Substitutions in a minibinder against a DUF192 domain-containing protein

The target is a DUF192 domain-containing protein from an unclassified Pararhizobium. The site combines a largely hydrophobic stretch near its N-terminus with loops from later in the chain. All structures and binding outcomes described here are predicted, and none is measured.

Target sequence: MTIFSCRAGTSLISHLRPLVLAVFLLGLPNSLWAQQAQSIVPSPVYLSIETKTETERFIVEIADEPTEREVGLMFRVELPQDQGMLFDFEEDRNVTMWMRNTPLSLDMVFIDRSGQVVRVAPNTTPFSTDIISSGQPVRYVLEINAGEADARGIRAGDKVLHPLIEKNTPRN

Starting binder, 64 residues: NMTEEEKRKKYYRLLGKHMLREAVKKLAKKNGLEYKLKINSVDVSFIGFLVVIILTFELEVKPA

Predicted complex (target, then binder):
Amino acid sequence: MTIFSCRAGTSLISHLRPLVLAVFLLGLPNSLWAQQAQSIVPSPVYLSIETKTETERFIVEIADEPTEREVGLMFRVELPQDQGMLFDFEEDRNVTMWMRNTPLSLDMVFIDRSGQVVRVAPNTTPFSTDIISSGQPVRYVLEINAGEADARGIRAGDKVLHPLIEKNTPRN
Amino acid sequence: NMTEEEKRKKYYRLLGKHMLREAVKKLAKKNGLEYKLKINSVDVSFIGFLVVIILTFELEVKPA
Repeated sequence: MTIFSCRAGTSLISHLRPLVLAVFLLGLPNSLWAQQAQSIVPSPVYLSIETKTETERFIVEIADEPTEREVGLMFRVELPQDQGMLFDFEEDRNVTMWMRNTPLSLDMVFIDRSGQVVRVAPNTTPFSTDIISSGQPVRYVLEINAGEADARGIRAGDKVLHPLIEKNTPRN
Repeated sequence: NMTEEEKRKKYYRLLGKHMLREAVKKLAKKNGLEYKLKINSVDVSFIGFLVVIILTFELEVKPA
């Protein structure tokens, strides 16, 4: 004889938590264009990063115009793990980035004009308007999915290779 | 492969979660509370010029 002791009334009541409702009302912009991710034709050449142990490759969209850099990965809800966006700021400068309107958590890889990684800012907070600075003059930023820099062993000092970077590297 | 409308709904679901998390965080901090937040559902509707984001959630609080 199997007796199921059901204390559902007491146990269910003691485990029930208040269910609360929140409603947000947001106005749409005048144009649906303002809420769409940009679509840049990816570079036909892989971006490569030479780490201590191997060469890592990404398919990149290049943001090299003011509007492209401003929008970046805003509104993007998906990004394949082998893809990213390479920002070209046209000259070395202290670069500031943020996660405004950006739902994907990212790793930001700061790259000087010679293609050397100078800093990685990992696991950025989605939607944050906190400023993330390069900390020193850089020309490029590579944005990739959060966790990819660590998983691939991308570190300060690593060499980033792409025809765009080679073209813009100073000759001595 | 998501349609553009599906992408837009996903964006606002993620934004709605962020907005709720920030609101609860700020309220808890202001009142000296620790909390545990569990978001149960997020529904997004487009009605005219409005985005309507409806969330259901559970919130446990205690003094910090």

Each step alters the reference, the best design so far, and is compared with it. Substitutions are always in the binder.

Step 1 changes lysine 10 to glutamate in the first helix, and predicted affinity holds steady. Both side chains lie against target Val77, so this contact appears indifferent to charge in the starting pose. Lysine stays.

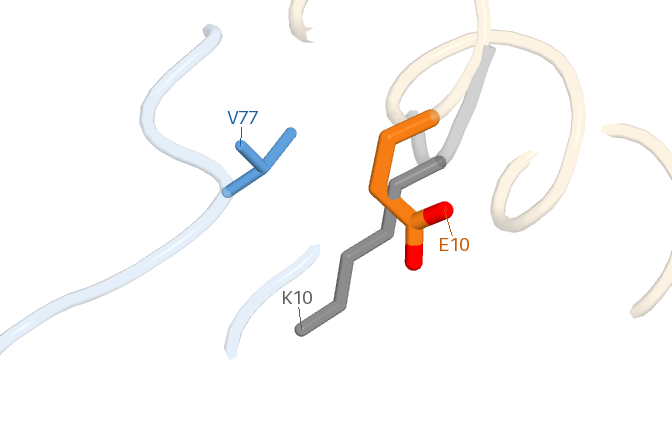
Lysine 10 to glutamate beside Val77, with the old side chain gray, the new one orange and target residues blue. Throughout, dashed lines are the polar contacts of just the one model drawn; a bond that most other predictions lack is treated as absent in the text.

Step 2, leucine 20 to methionine in the same helix, leaves computed binding about level and is not kept. Either hydrophobic side chain rests on target Phe24, suggesting some freedom of shape here.

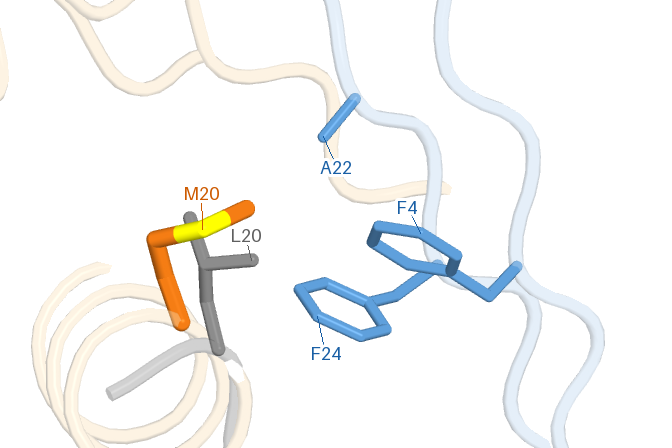
Leucine 20 to methionine, with target Phe4, Ala22 and Phe24.

In step 3, phenylalanine 57 to methionine in the second strand performs comparably in silico. Methionine keeps the backbone hydrogen bond to target Val20 and the packing against Val20 and Ala22, giving up Leu21 at no evident cost. The reference is unchanged.

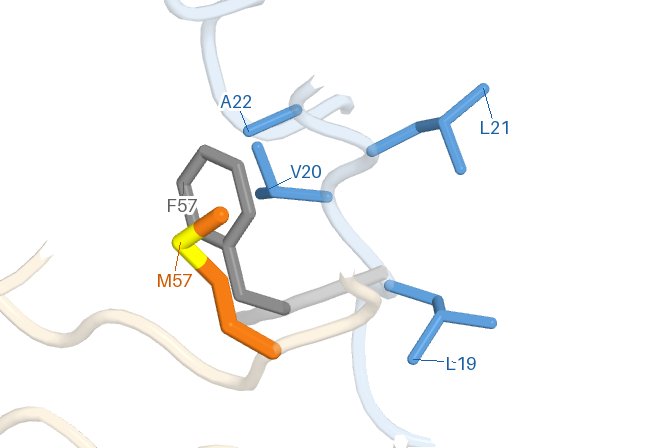
Phenylalanine 57 to methionine, with target Leu19 through Ala22.

Step 4 combines leucine 15 to lysine in the first helix with leucine 55 to phenylalanine and threonine 56 to aspartate in the second strand. Predicted affinity is much the same, and none is retained. Lys15 still lies on target Phe127, and position 56 remains peripheral. The pose shifts, with the backbone at position 55 pairing with target Leu21 instead of Ala22. The helix gains contacts with target Leu28, Trp33 and Ala34 but loses those with Leu26 and Gln35, changes that may offset each other.

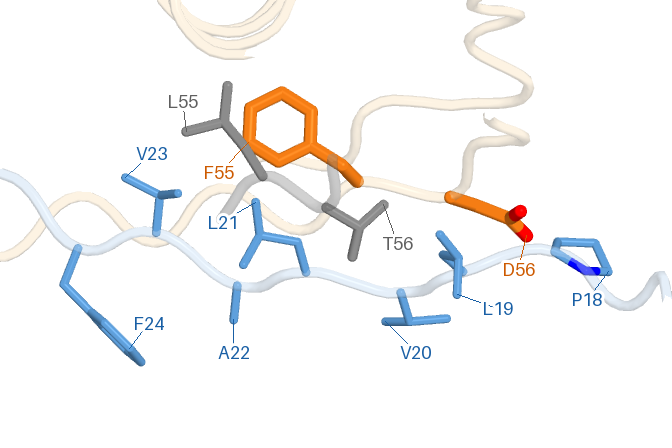
Leucine 55 to phenylalanine and threonine 56 to aspartate, with target Pro18 through Phe24.

Step 5 makes glutamate 4 to proline and lysine 7 to arginine in the first helix, plus proline 63 to lysine in the second strand. Computed binding goes up, and this becomes the reference. Arg7 meets target Val77 as lysine did, while Pro4 and Lys63 make no lasting contact. Proline often suits the start of a helix, but the contacts do not explain the gain, and no single substitution can be credited.

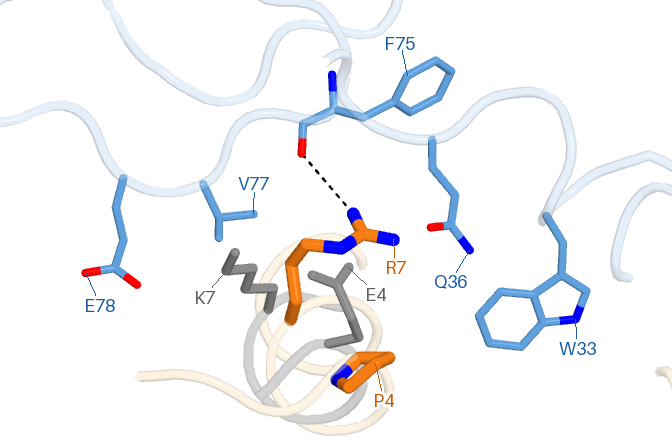
Lysine 7 to arginine and glutamate 4 to proline, with target Trp33, Gln36, Phe75, Val77 and Glu78.

Step 6, methionine 2 to glutamine in the opening loop, arginine 7 to tyrosine and glutamate 60 to aspartate in the second strand, underperforms in silico and is discarded. Gln2 only grazes target Glu78, and Tyr7 adds hydrogen bonds to the backbone of target Phe75 and Val77. The shorter Asp60, however, loses the salt bridge to target Arg17. That is a plausible cost, although the three effects cannot be separated.

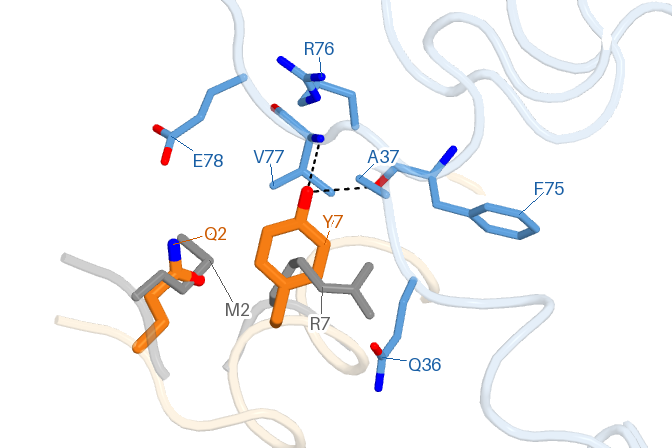
Arginine 7 to tyrosine and methionine 2 to glutamine, with target Gln36, Ala37 and Phe75 through Glu78.

Step 7 shortens glutamate 58 to aspartate in the second strand. Predicted affinity rises, and the substitution is carried forward. Glutamate packed against target Arg17 and Leu19 and formed a salt bridge with Arg17, whereas aspartate merely brushes Pro18. The pose shifts: binder Glu5, Arg7 and Arg8 engage target Asn30, Trp33 and the Leu28 backbone, respectively, while the helix lets go of Phe24 and Leu26. The gain probably comes from this rearrangement, though a similar one brought no benefit in step 4.

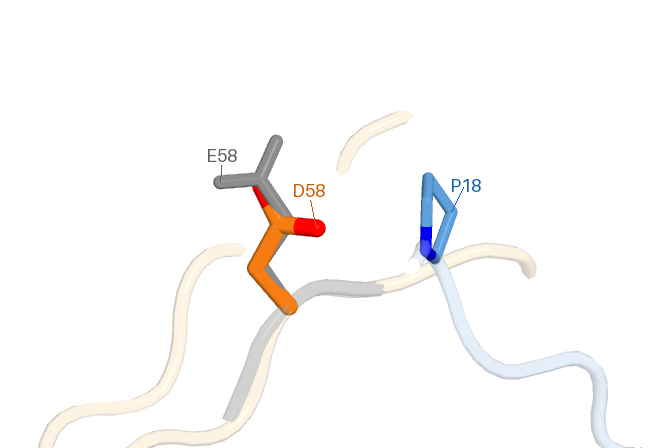
Glutamate 58 to aspartate near target Pro18, with the old binder laid onto the new pose.

With lysine 10 to leucine in step 8, computed binding goes down sharply, so lysine is retained. In the current pose it donates a hydrogen bond to the backbone of target Val77. Leucine keeps the packing but cannot supply that bond, and the helix trades its new contacts for the earlier ones. Lys10 may therefore anchor this pose, a role it lacked when glutamate was tolerated in step 1.

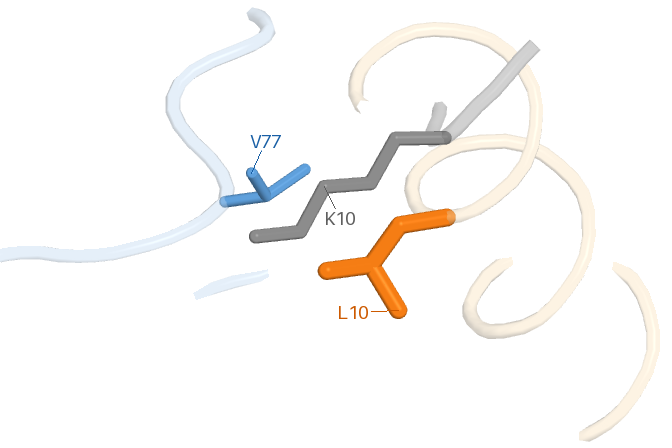
Lysine 10 to leucine beside target Val77.

Step 9, alanine 23 to leucine in the first helix, is predicted to boost binding and joins the reference. Alanine had no persistent target contact, and leucine just reaches target Leu21. The larger side chain may help fill the hydrophobic edge of the interface, but so light a contact is only a partial explanation.

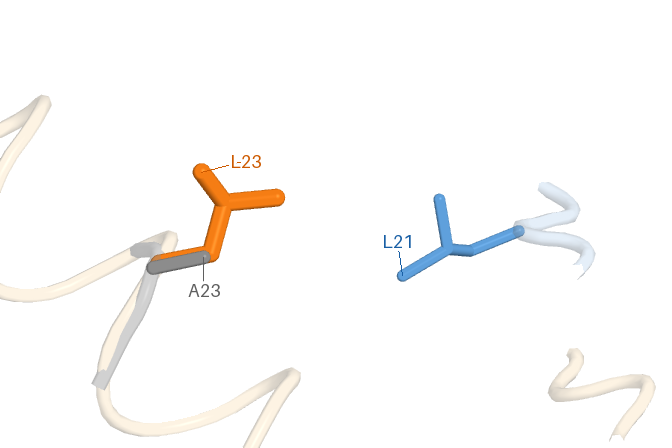
Alanine 23 to leucine near target Leu21.

Step 10 changes leucine 59 to methionine in the second strand, with little effect on predicted affinity. Both only skim target Ser14 and Leu19, consistent with a peripheral position. Binder Leu23 settles against target Leu21 without evident benefit, and the reference stands.

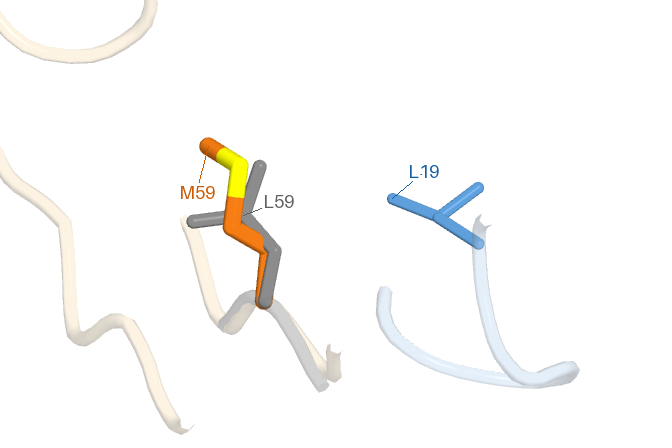
Leucine 59 to methionine near target Leu19.

Step 11 brings together histidine 18 to arginine in the first helix and, in the second strand, leucine 55 to methionine and lysine 62 to leucine. Computed binding stays level, and the set is dropped. Arg18 preserves the hydrogen bond to the target Pro126 backbone and the packing on Phe127. Met55 likewise preserves backbone pairing and packing with target Leu21, while position 62 loses only glancing contacts.

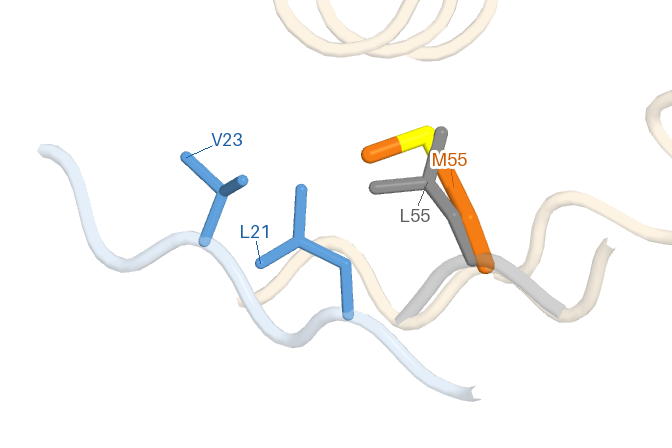
Leucine 55 to methionine, with target Leu21 and Val23.

Step 12, phenylalanine 57 to valine, is predicted to diminish binding and is rejected. The ring spans target Leu19, Val20 and Leu21, whereas valine reaches only Leu19, although backbone pairing survives. Binder Leu55 also loses its packing on Leu21. Since methionine sufficed in the earlier pose, hydrophobic reach seems more important than aromaticity.

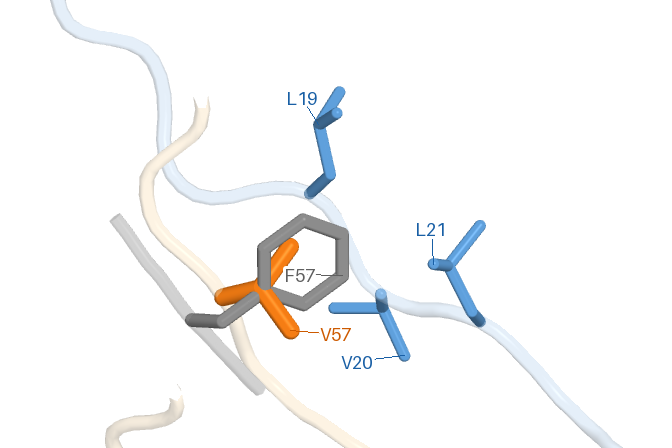
Phenylalanine 57 to valine, with target Leu19, Val20 and Leu21.

In step 13, leucine 55 becomes glutamate and predicted affinity falls, so leucine stays. The backbone hydrogen bond to target Leu21 remains, but the side-chain packing disappears. A carboxylate probably suits this nonpolar surface poorly, whereas phenylalanine and methionine both maintained packing in their combinations.

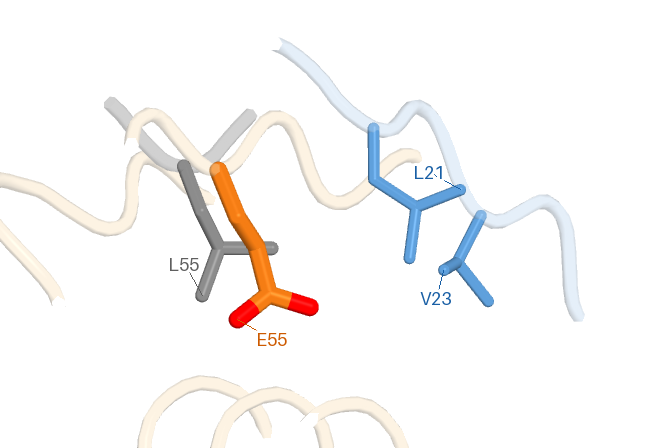
Leucine 55 to glutamate, with target Leu21 and Val23.

Step 14, arginine 8 to lysine in the first helix, matches the reference in silico and is not adopted. Lysine retains the hydrogen bond to the target Leu28 backbone and the packing against Asn30 and Trp33, adding a hydrogen bond to Asn30. Either long, basic side chain appears adequate.

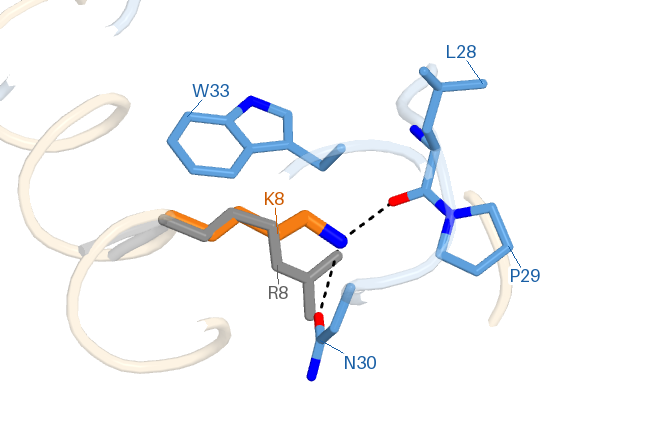
Arginine 8 to lysine, with target Leu28, Pro29, Asn30 and Trp33.

Step 15 enlarges valine 51 to phenylalanine in the second strand. Computed binding goes down steeply, and valine is kept. Valine pairs with and packs against target Leu25, but phenylalanine pairs with Leu26 and lies against Leu26 and Leu28. As the pose shifts, binder Arg7 loses target Trp33, and Arg8 loses Leu28 and Asn30. The ring is probably too bulky for the reference alignment of the strands.

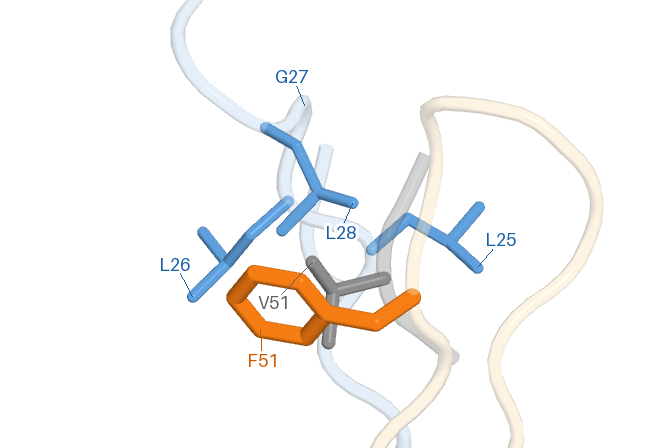
Valine 51 to phenylalanine, with target Leu25 through Leu28.

Step 16 combines arginine 8 to methionine and leucine 15 to isoleucine in the first helix with isoleucine 54 to threonine in the second strand. It underperforms badly in silico and is discarded. Met8 still packs against target Asn30 and Trp33 but cannot donate the hydrogen bond to Leu28. Ile15 stays on target Phe127, while Thr54 largely withdraws from Ala22. Binder Tyr11 also loses its hydrogen bond to target Asn101. Any of these losses could contribute.

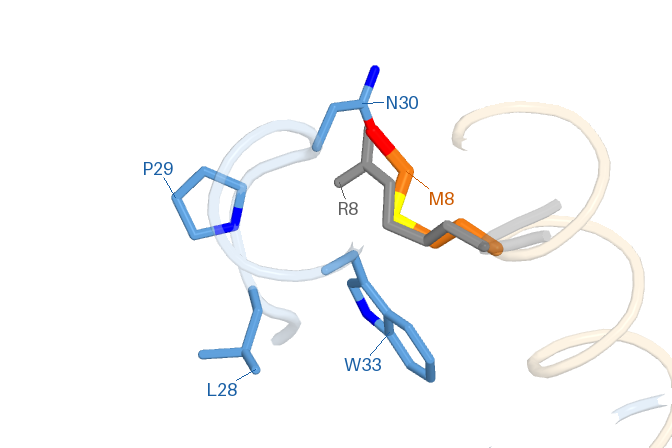
Arginine 8 to methionine, with target Leu28, Pro29, Asn30 and Trp33.

The best design overall is that of step 9, carrying Pro4, Arg7, Leu23, Asp58 and Lys63. Its predicted affinity is far above that of the start, and its interface is modelled with confidence.

Final sequence: NMTPEERRKKYYRLLGKHMLRELVKKLAKKNGLEYKLKINSVDVSFIGFLVVIILTFDLEVKKA

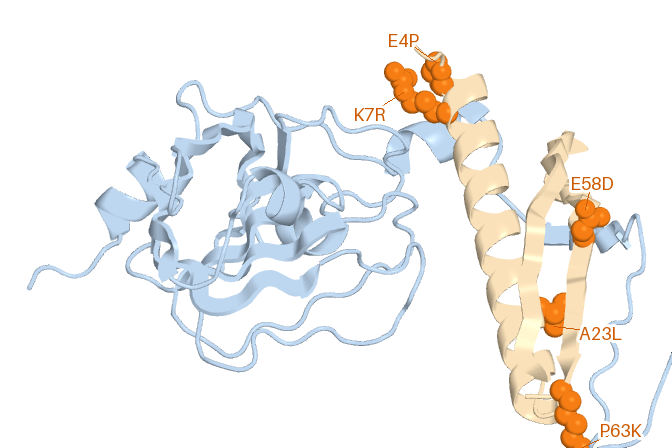
The final complex, with the target pale blue, the binder pale orange and side chains that differ from the start as orange spheres.

Against this target, the predictions favor a binder strand whose positions 51, 53, 55 and 57 pair with target Leu25, Val23, Leu21 and Leu19. It does best with compact valine at 51, a nonpolar side chain at 55 and a long or aromatic hydrophobe at 57. Aspartate is preferred to glutamate at 58, apparently through the pose.

On the helix, the predictions favor leucine at 23 and hydrogen-bond donors for the target backbone: arginine or lysine at 8 for Leu28, and lysine at 10 for Val77. Binder positions 11, 14, 15 and 18 cover target Phe127, with Tyr11 also reaching Trp33 and Asn101. The changes to avoid are a bulky ring at 51, an acid at 55, a short side chain at 57 and loss of the donor at 10 or, less certainly, at 8.